Shaping a nanobody against a Methanothrix response regulator

A lysine stands out from one helix of our target, a positive charge amid methionine, valine and leucine side chains. The protein is a response regulator from Methanothrix sp., or possibly one domain of it. Every structure and outcome here is a computed prediction, untested by experiment.

The target: MIQERDEPLAILLAEDDPVWQKMALLMLKKLGHRAECVANGLEALQALEKMNYDMVVMDIQMPIMDGIKATKAIRKRWPTVPKIVVVTACSWYRESSFEAGANEFLIKPIGMEDLRAAIVRIAIE

The starting nanobody: EVQLVESGGGLVQAGGSLRLSCAASGSITSDADVGWYRQAPGKQRVVVASIFFDGDEVYSNSVKGRFTISRDNAKNTVYLQMNSLKPEDTAVYYCWLQDDSFRMYWGQGTQVTVSS

Predicted starting complex, target first:
């Protein structure tokens, strides 16, 4: 994915909380990436069918389709790309996130360094 | 370097109001993002409201319409006006600031307890 060339990523953010949406979009933009936001897992799947994304930043607790169900559905269609970073306030989702096919798991609140480090870790895989 | 100190927490009856203050020591630039998080007993810390560098005030859905965030740059102070308080709002409330270098600063928190 990232080959240490600082190439801008196309990132899909699935998050229903308006404050976190804006925080995450600003952080990703400052890291040099393009990001678009959807409000639930169903919209995330619809976005992936229309455009290619390098990464999905996935919240779990969302209306309509939660992030665990969305991650499973993504992996049925796209086994390896996009990379999926789960970001959630609930630490107990860690195991189920990885079982569903997530590549990384972060616990809110996170800052730009947490997000940058997760992107770097995924690029090594 | 910024230090943040919250005040204004306390015990209040459901339906009541409280105003939280967050005093910053050190220099705050006008292009910093500021806001409030809260942590309820046994739960993770979650965002409540923020004022972004562009002046946009954004609220989480659970508090929209009841809480108002504001800031006074001359006093280096951020406020959270909390109206129509519910027992579910019981939490430690943390002020946070993110500067233009994306360094995060946190206060020590102030307890808000809403009794039924």
């Amino acid at each position: 994915m990232i080959q240490e060339r600082d190439e801008p990523l196309a990132i899909l953010l699935a998050e229903d909380d308006p404050v976190w949406q804006k925080m995450a979009l600003l952080m990703l933009k400052k890291l040099g990436h393009r990001a678009e936001c959807v409000a639930n897992g169903l919209e995330a799947l619809q976005a992936l069918e229309k455009m290619n994304y390098d990464m999905v930043v996935m919240d779990i607790q969302m209306p309509i389709m939660d992030g665990i169900k969305a991650t499973k559905a993504i992996r049925k269609r796209w086994p390896t790309v996009p990379k999926i970073v789960v970001v959630t306030a609930c630490s107990w989702y860690r195991e189920s996130s990885f079982e569903a096919g997530a590549n990384e798991f972060l616990i809110k609140p996170i800052g730009m360094e947490d997000l940058r480090a997760a992107i770097v870790r995924i690029a090594i895989e | 370097e910024v230090q943040l100190v919250e005040s204004g927490g306390g015990l209040v009856q459901a339906g009541g109001s409280l105003r939280l203050s967050c005093a910053a020591s050190g220099s705050i630039t006008s292009d910093a993002d500021v806001g409030w998080y809260r942590q309820a007993p046994g739960k993770q810390r979650v965002v409540v409201a923020s004022i972004f560098f562009d002046g946009d005030e954004v609220y989480s859905n659970s508090v929209k319409g009841r809480f108002t965030i504001s800031r006074d740059n001359a006093k280096n102070t951020v406020y959270l006006q909390m109206n129509s308080l519910k027992p579910e709002d019981t939490a430690v409330y943390y002020c946070w600031l993110q500067d233009d270098s994306f360094r995060m600063y946190w206060g020590q928190g102030t307890q808000v307890t809403v009794s039924s």

Numbering is sequential along each chain, without an antibody scheme. That lysine is target K22. Mutations are always in the binder, and each variant is compared with the parent sequence, the best design so far.

We begin with S50W in CDR2, where the serine grazes target V19. This is predicted to be strongly deleterious. No reliable pose emerges, perhaps because tryptophan is too bulky for the gap.

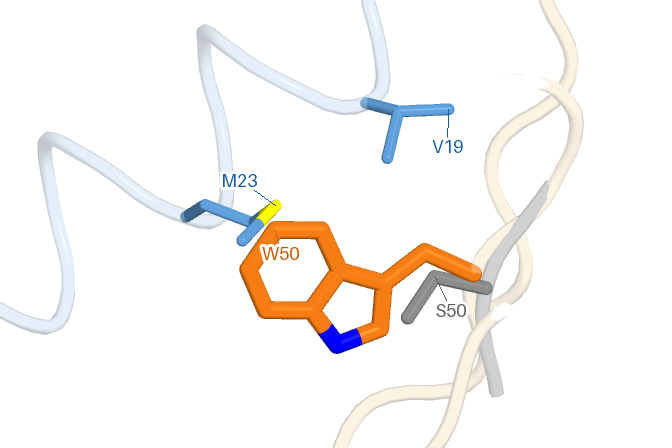
S50W laid onto the parent's pose near target V19 and M23, with the old side chain gray, the new one orange and target residues blue. Throughout, dashed lines are the polar contacts of just the one model drawn; some don't hold up in repeat predictions, and the text doesn't count them.

D100H replaces a CDR3 aspartate that has no lasting contact. The variant is predicted to bind more weakly. Its placement is uncertain, and the contacts offer no explanation.

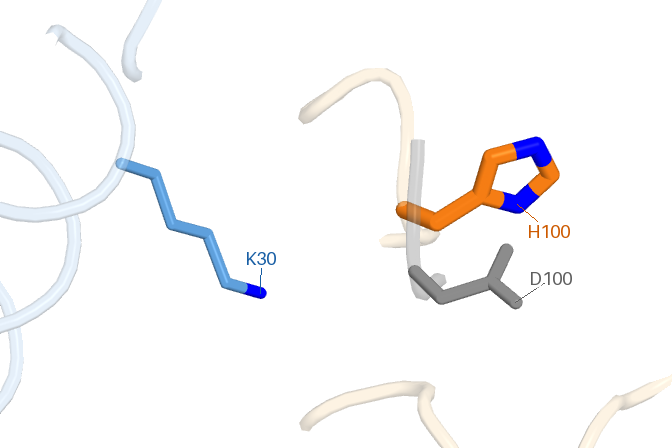
D100H near target K30.

Next is D54R+F102I. In CDR2, D54 forms a salt bridge with target K22, while F102 in CDR3 rests on target M27, K30 and M112. The pair is computed to be highly unfavorable. No dependable pose remains. Arginine may repel the lysine, though the two mutations are not separated here.

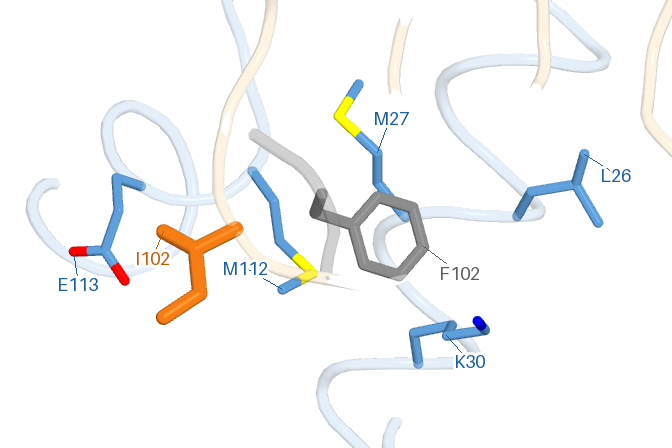
F102I laid onto the parent's pose, with target L26, M27, K30, M112 and E113.

In CDR1, D33G removes a side chain that brushes target L26. It is predicted to be neutral. Glycine makes no steady contact, so that touch probably contributes little.

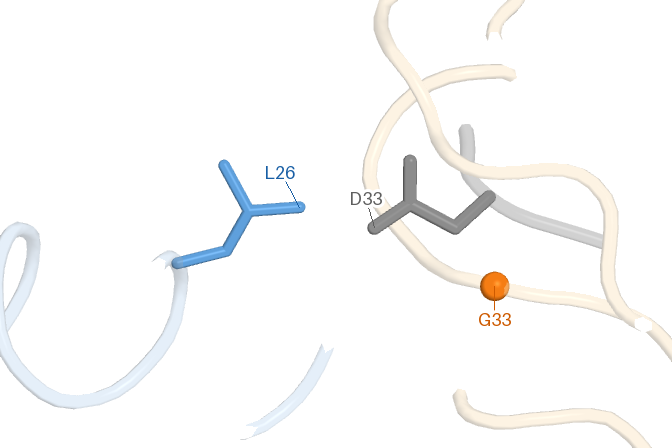
D33G beside target L26.

D54L+D100P changes the aspartate paired with target K22 and the uncommitted one in CDR3. We expect a much weaker binder. The model cannot settle on a pose. Leucine cannot form the salt bridge and proline may distort the loop, so either could be responsible.

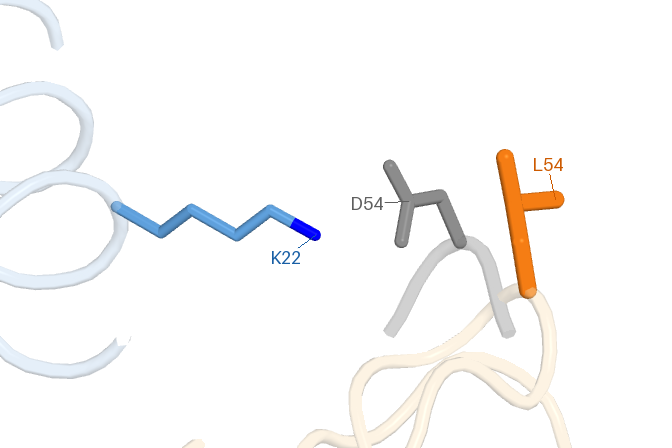
D54L beside target K22.

F52Y adds a hydroxyl to a CDR2 ring lying against target K22, M23 and L26. It is predicted to be severely deleterious. The pose becomes unreliable, suggesting a snug, nonpolar spot with no room or partner for the hydroxyl.

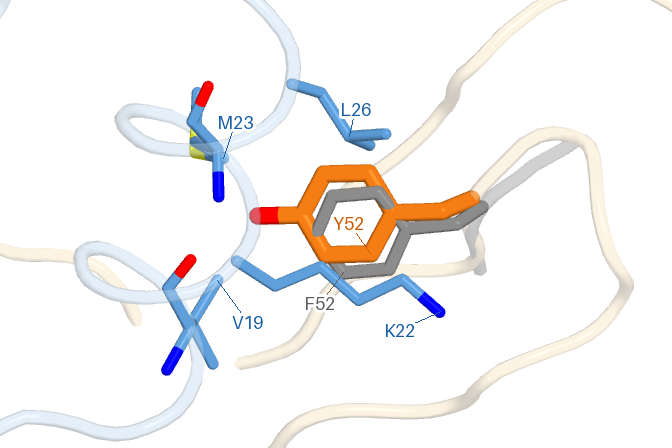
F52Y laid onto the parent's pose, with target V19, K22, M23 and L26.

F52S+F102I removes that ring along with the one on target M27, K30 and M112. This variant is far inferior by the score. It has no convincing pose, plausibly because so much hydrophobic packing goes at once.

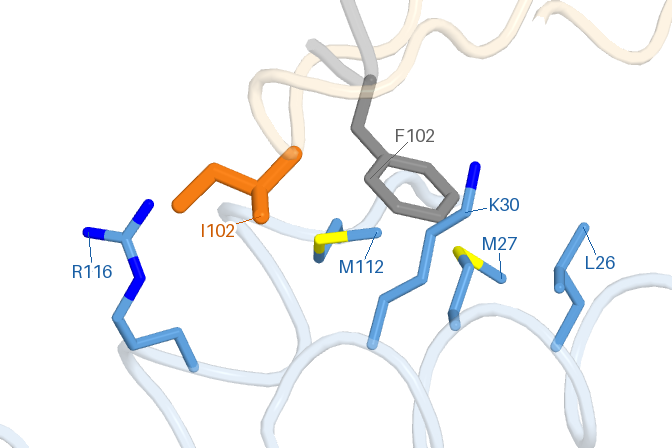
F102I with target L26, M27, K30, M112 and R116.

Y59S shortens a CDR2 residue that skims target P18 and V19. It is predicted to be beneficial and becomes the parent sequence. Serine skims the same residues, but binder N61, in the framework, now donates or accepts hydrogen bonds with the backbone of target D16 and, through its own backbone, with D17. Losing the tyrosine may let this stretch settle against the target.

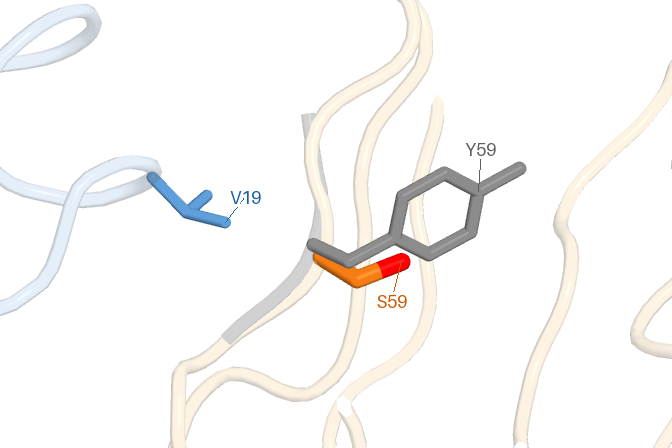
Y59S near target V19.

Now take S50D+F52L+F53H+F102W. Binder S50 grazes target V19 and M23, F52 covers K22, M23 and L26, F53 leans on L26, and F102 meets K30 and M112. The combination is predicted to bind far more weakly. No pose is trustworthy. Adding polarity over a greasy helix is a plausible cause, but no mutation can be singled out.

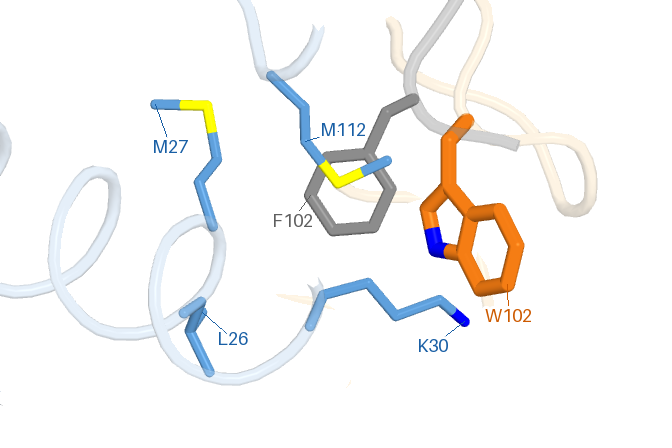
F102W laid onto the parent's pose, with target L26, M27, K30 and M112.

W96M+D100K alters CDR3, where W96 sits on target M23 and D100 has no regular partner. The score is essentially unchanged, and we keep the parent sequence. Methionine only brushes M23, and the lysine just reaches target K30. Both positions seem to allow some latitude.

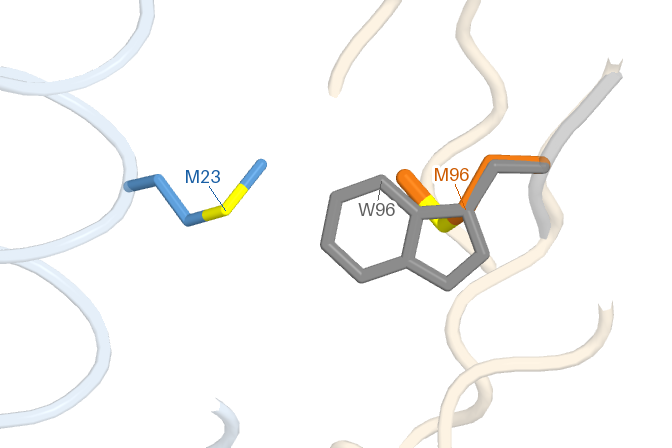
W96M beside target M23.

F53M+F102I replaces the rings on target L26 and on K30 and M112. This is computed to be neutral, so the parent sequence stays. M53 grazes K30, I102 lies against target M112 and E113, and binder D100 gains a salt bridge with K30, which may offset lost packing. Since isoleucine is tolerated here, its earlier companions, D54R and F52S, look the likelier causes of those losses.

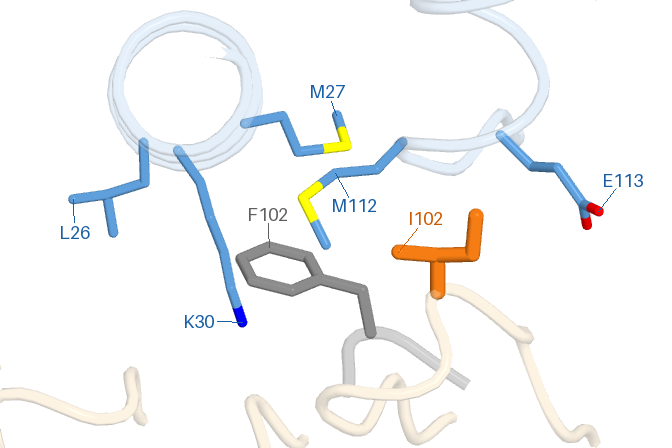
F102I with target L26, M27, K30, M112 and E113.

In T29S+V58A+S59Y+S101D, T29 of CDR1 and S101 of CDR3 have no stable contacts, while V58 of CDR2 presses on target P18 and V19 and S59 skims them. The set is predicted to be strongly deleterious. The pose is again in doubt. Alanine offers less packing and tyrosine undoes the earlier gain, and both may contribute.

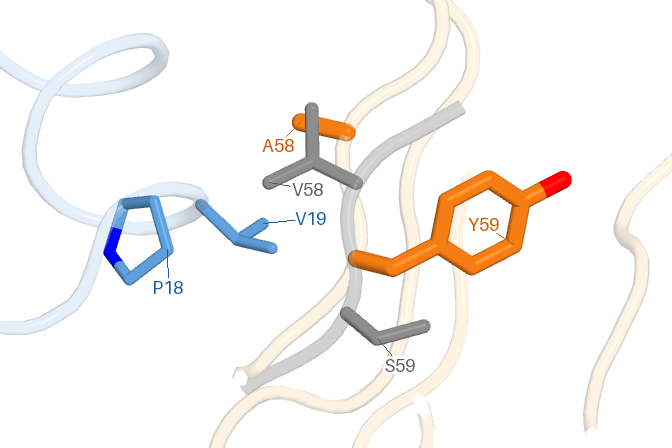
V58A and S59Y near target P18 and V19.

V58L+F102W enlarges the residue on target P18 and V19 and the ring on K30 and M112. The variant is predicted to bind more tightly, and both mutations go forward. L58 packs against V19 and K22, while W102 spans target L26, M27, K30 and M112. Wider hydrophobic coverage probably helps, though we cannot divide the credit.

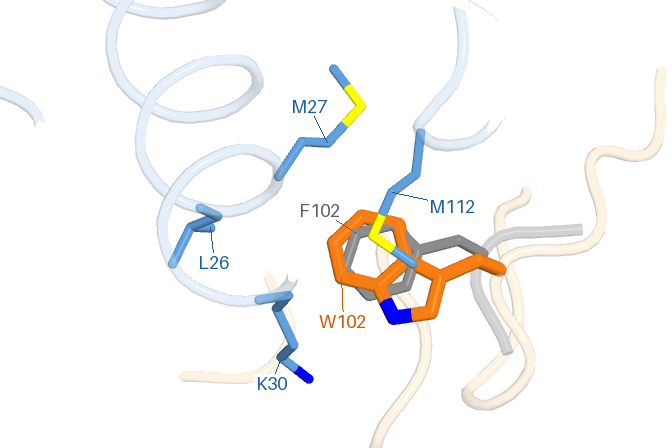
F102W with target L26, M27, K30 and M112.

V34I+D100E+W102F+M104Q includes the return of phenylalanine to that patch. V34 in CDR1 and D100 lack steady contacts, and M104 in CDR3 grazes target G111. This variant is superior by the score and becomes the parent sequence. F102 covers the same residues as tryptophan, so the larger ring appears unnecessary. I34 stays out of contact, E100 brushes target K30, and Q104 brushes I110 and G111. Such small changes do not explain the gain.

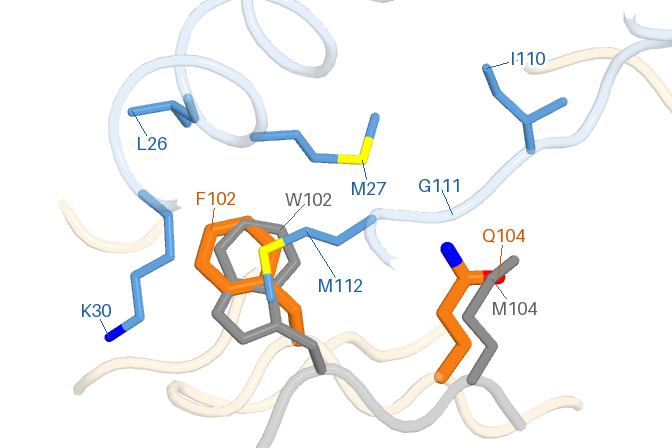
W102F and M104Q with target L26, M27, K30, I110, G111 and M112.

Consider F53S+D56E+S59Y+Q104F. Binder F53 rests on target L26, D56 in CDR2 packs and forms a salt bridge with K22, S59 skims P18 and V19, and Q104 skims I110 and G111. The result is computed to be highly unfavorable. E56 keeps the bridge, F104 packs on target M23 and G111, and Y59 touches as lightly as serine. However, S53 loses its contact, and the hydrogen bonds from binder N61 to D16 and D17 vanish. That fits tyrosine disturbing this stretch, although the lost ring may matter too.

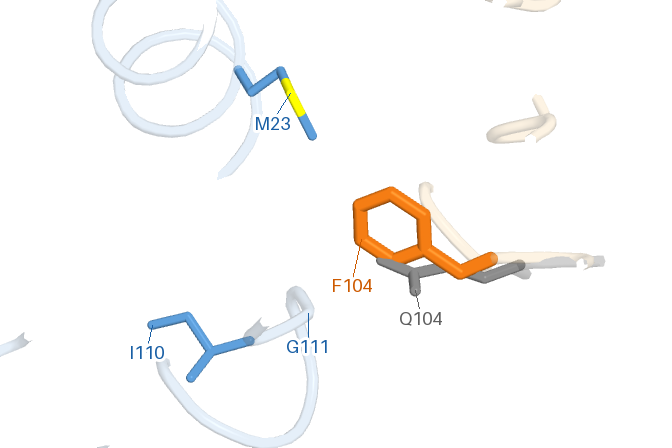
Q104F with target M23, I110 and G111.

D56E+S59L lengthens the acid paired with target K22 and replaces the serine skimming P18 and V19. We expect a stronger binder, and both mutations are kept. E56 retains the salt bridge and L59 still touches only lightly, so the contacts leave the gain unexplained. Position 59 apparently need not be small, which suggests a difficulty particular to tyrosine.

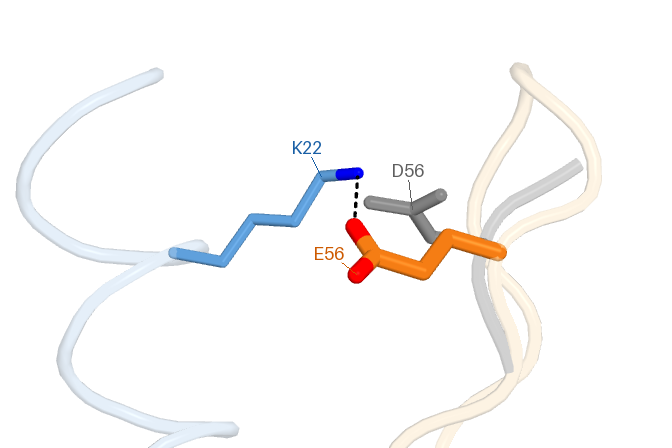
D56E beside target K22.

This last variant is the best overall, far superior to the start by the score and with a confidently modelled interface. It carries V34I+D56E+V58L+Y59L+D100E+M104Q.

The final sequence: EVQLVESGGGLVQAGGSLRLSCAASGSITSDADIGWYRQAPGKQRVVVASIFFDGEELLSNSVKGRFTISRDNAKNTVYLQMNSLKPEDTAVYYCWLQDESFRQYWGQGTQVTVSS

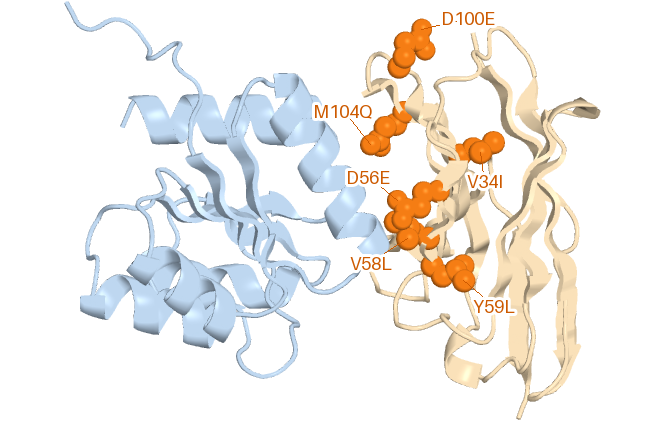
The final complex, with the target pale blue, the binder pale orange and side chains that differ from the start as orange spheres.

So what do the predictions favor against this target? They favor acids at binder positions 54 and 56 to pair with target K22, with hydrophobic residues around them. Phenylalanine at 52 covers target V19, K22, M23 and L26, leucine at 58 packs on V19 and K22, and F53 and W96 rest on L26 and M23, with methionine tolerated at each in the combinations tried. Position 102 suits a large nonpolar side chain over target L26, M27, K30 and M112, and phenylalanine suffices.

The framework also carries the modelled interface, though these residues are never varied. Binder Y37, R45 and W106 gather on target P109, V47 meets V19, Q44 meets A89 and I107, and S60 and N61 supply hydrogen bonds to the D16 and D17 loop.

The predictions argue against tryptophan at 50, tyrosine at 52 or 59, and histidine at 100. Less directly, from combined mutations, they discourage losing the acid at 54, putting polar residues at 52 or 53, and shrinking 58.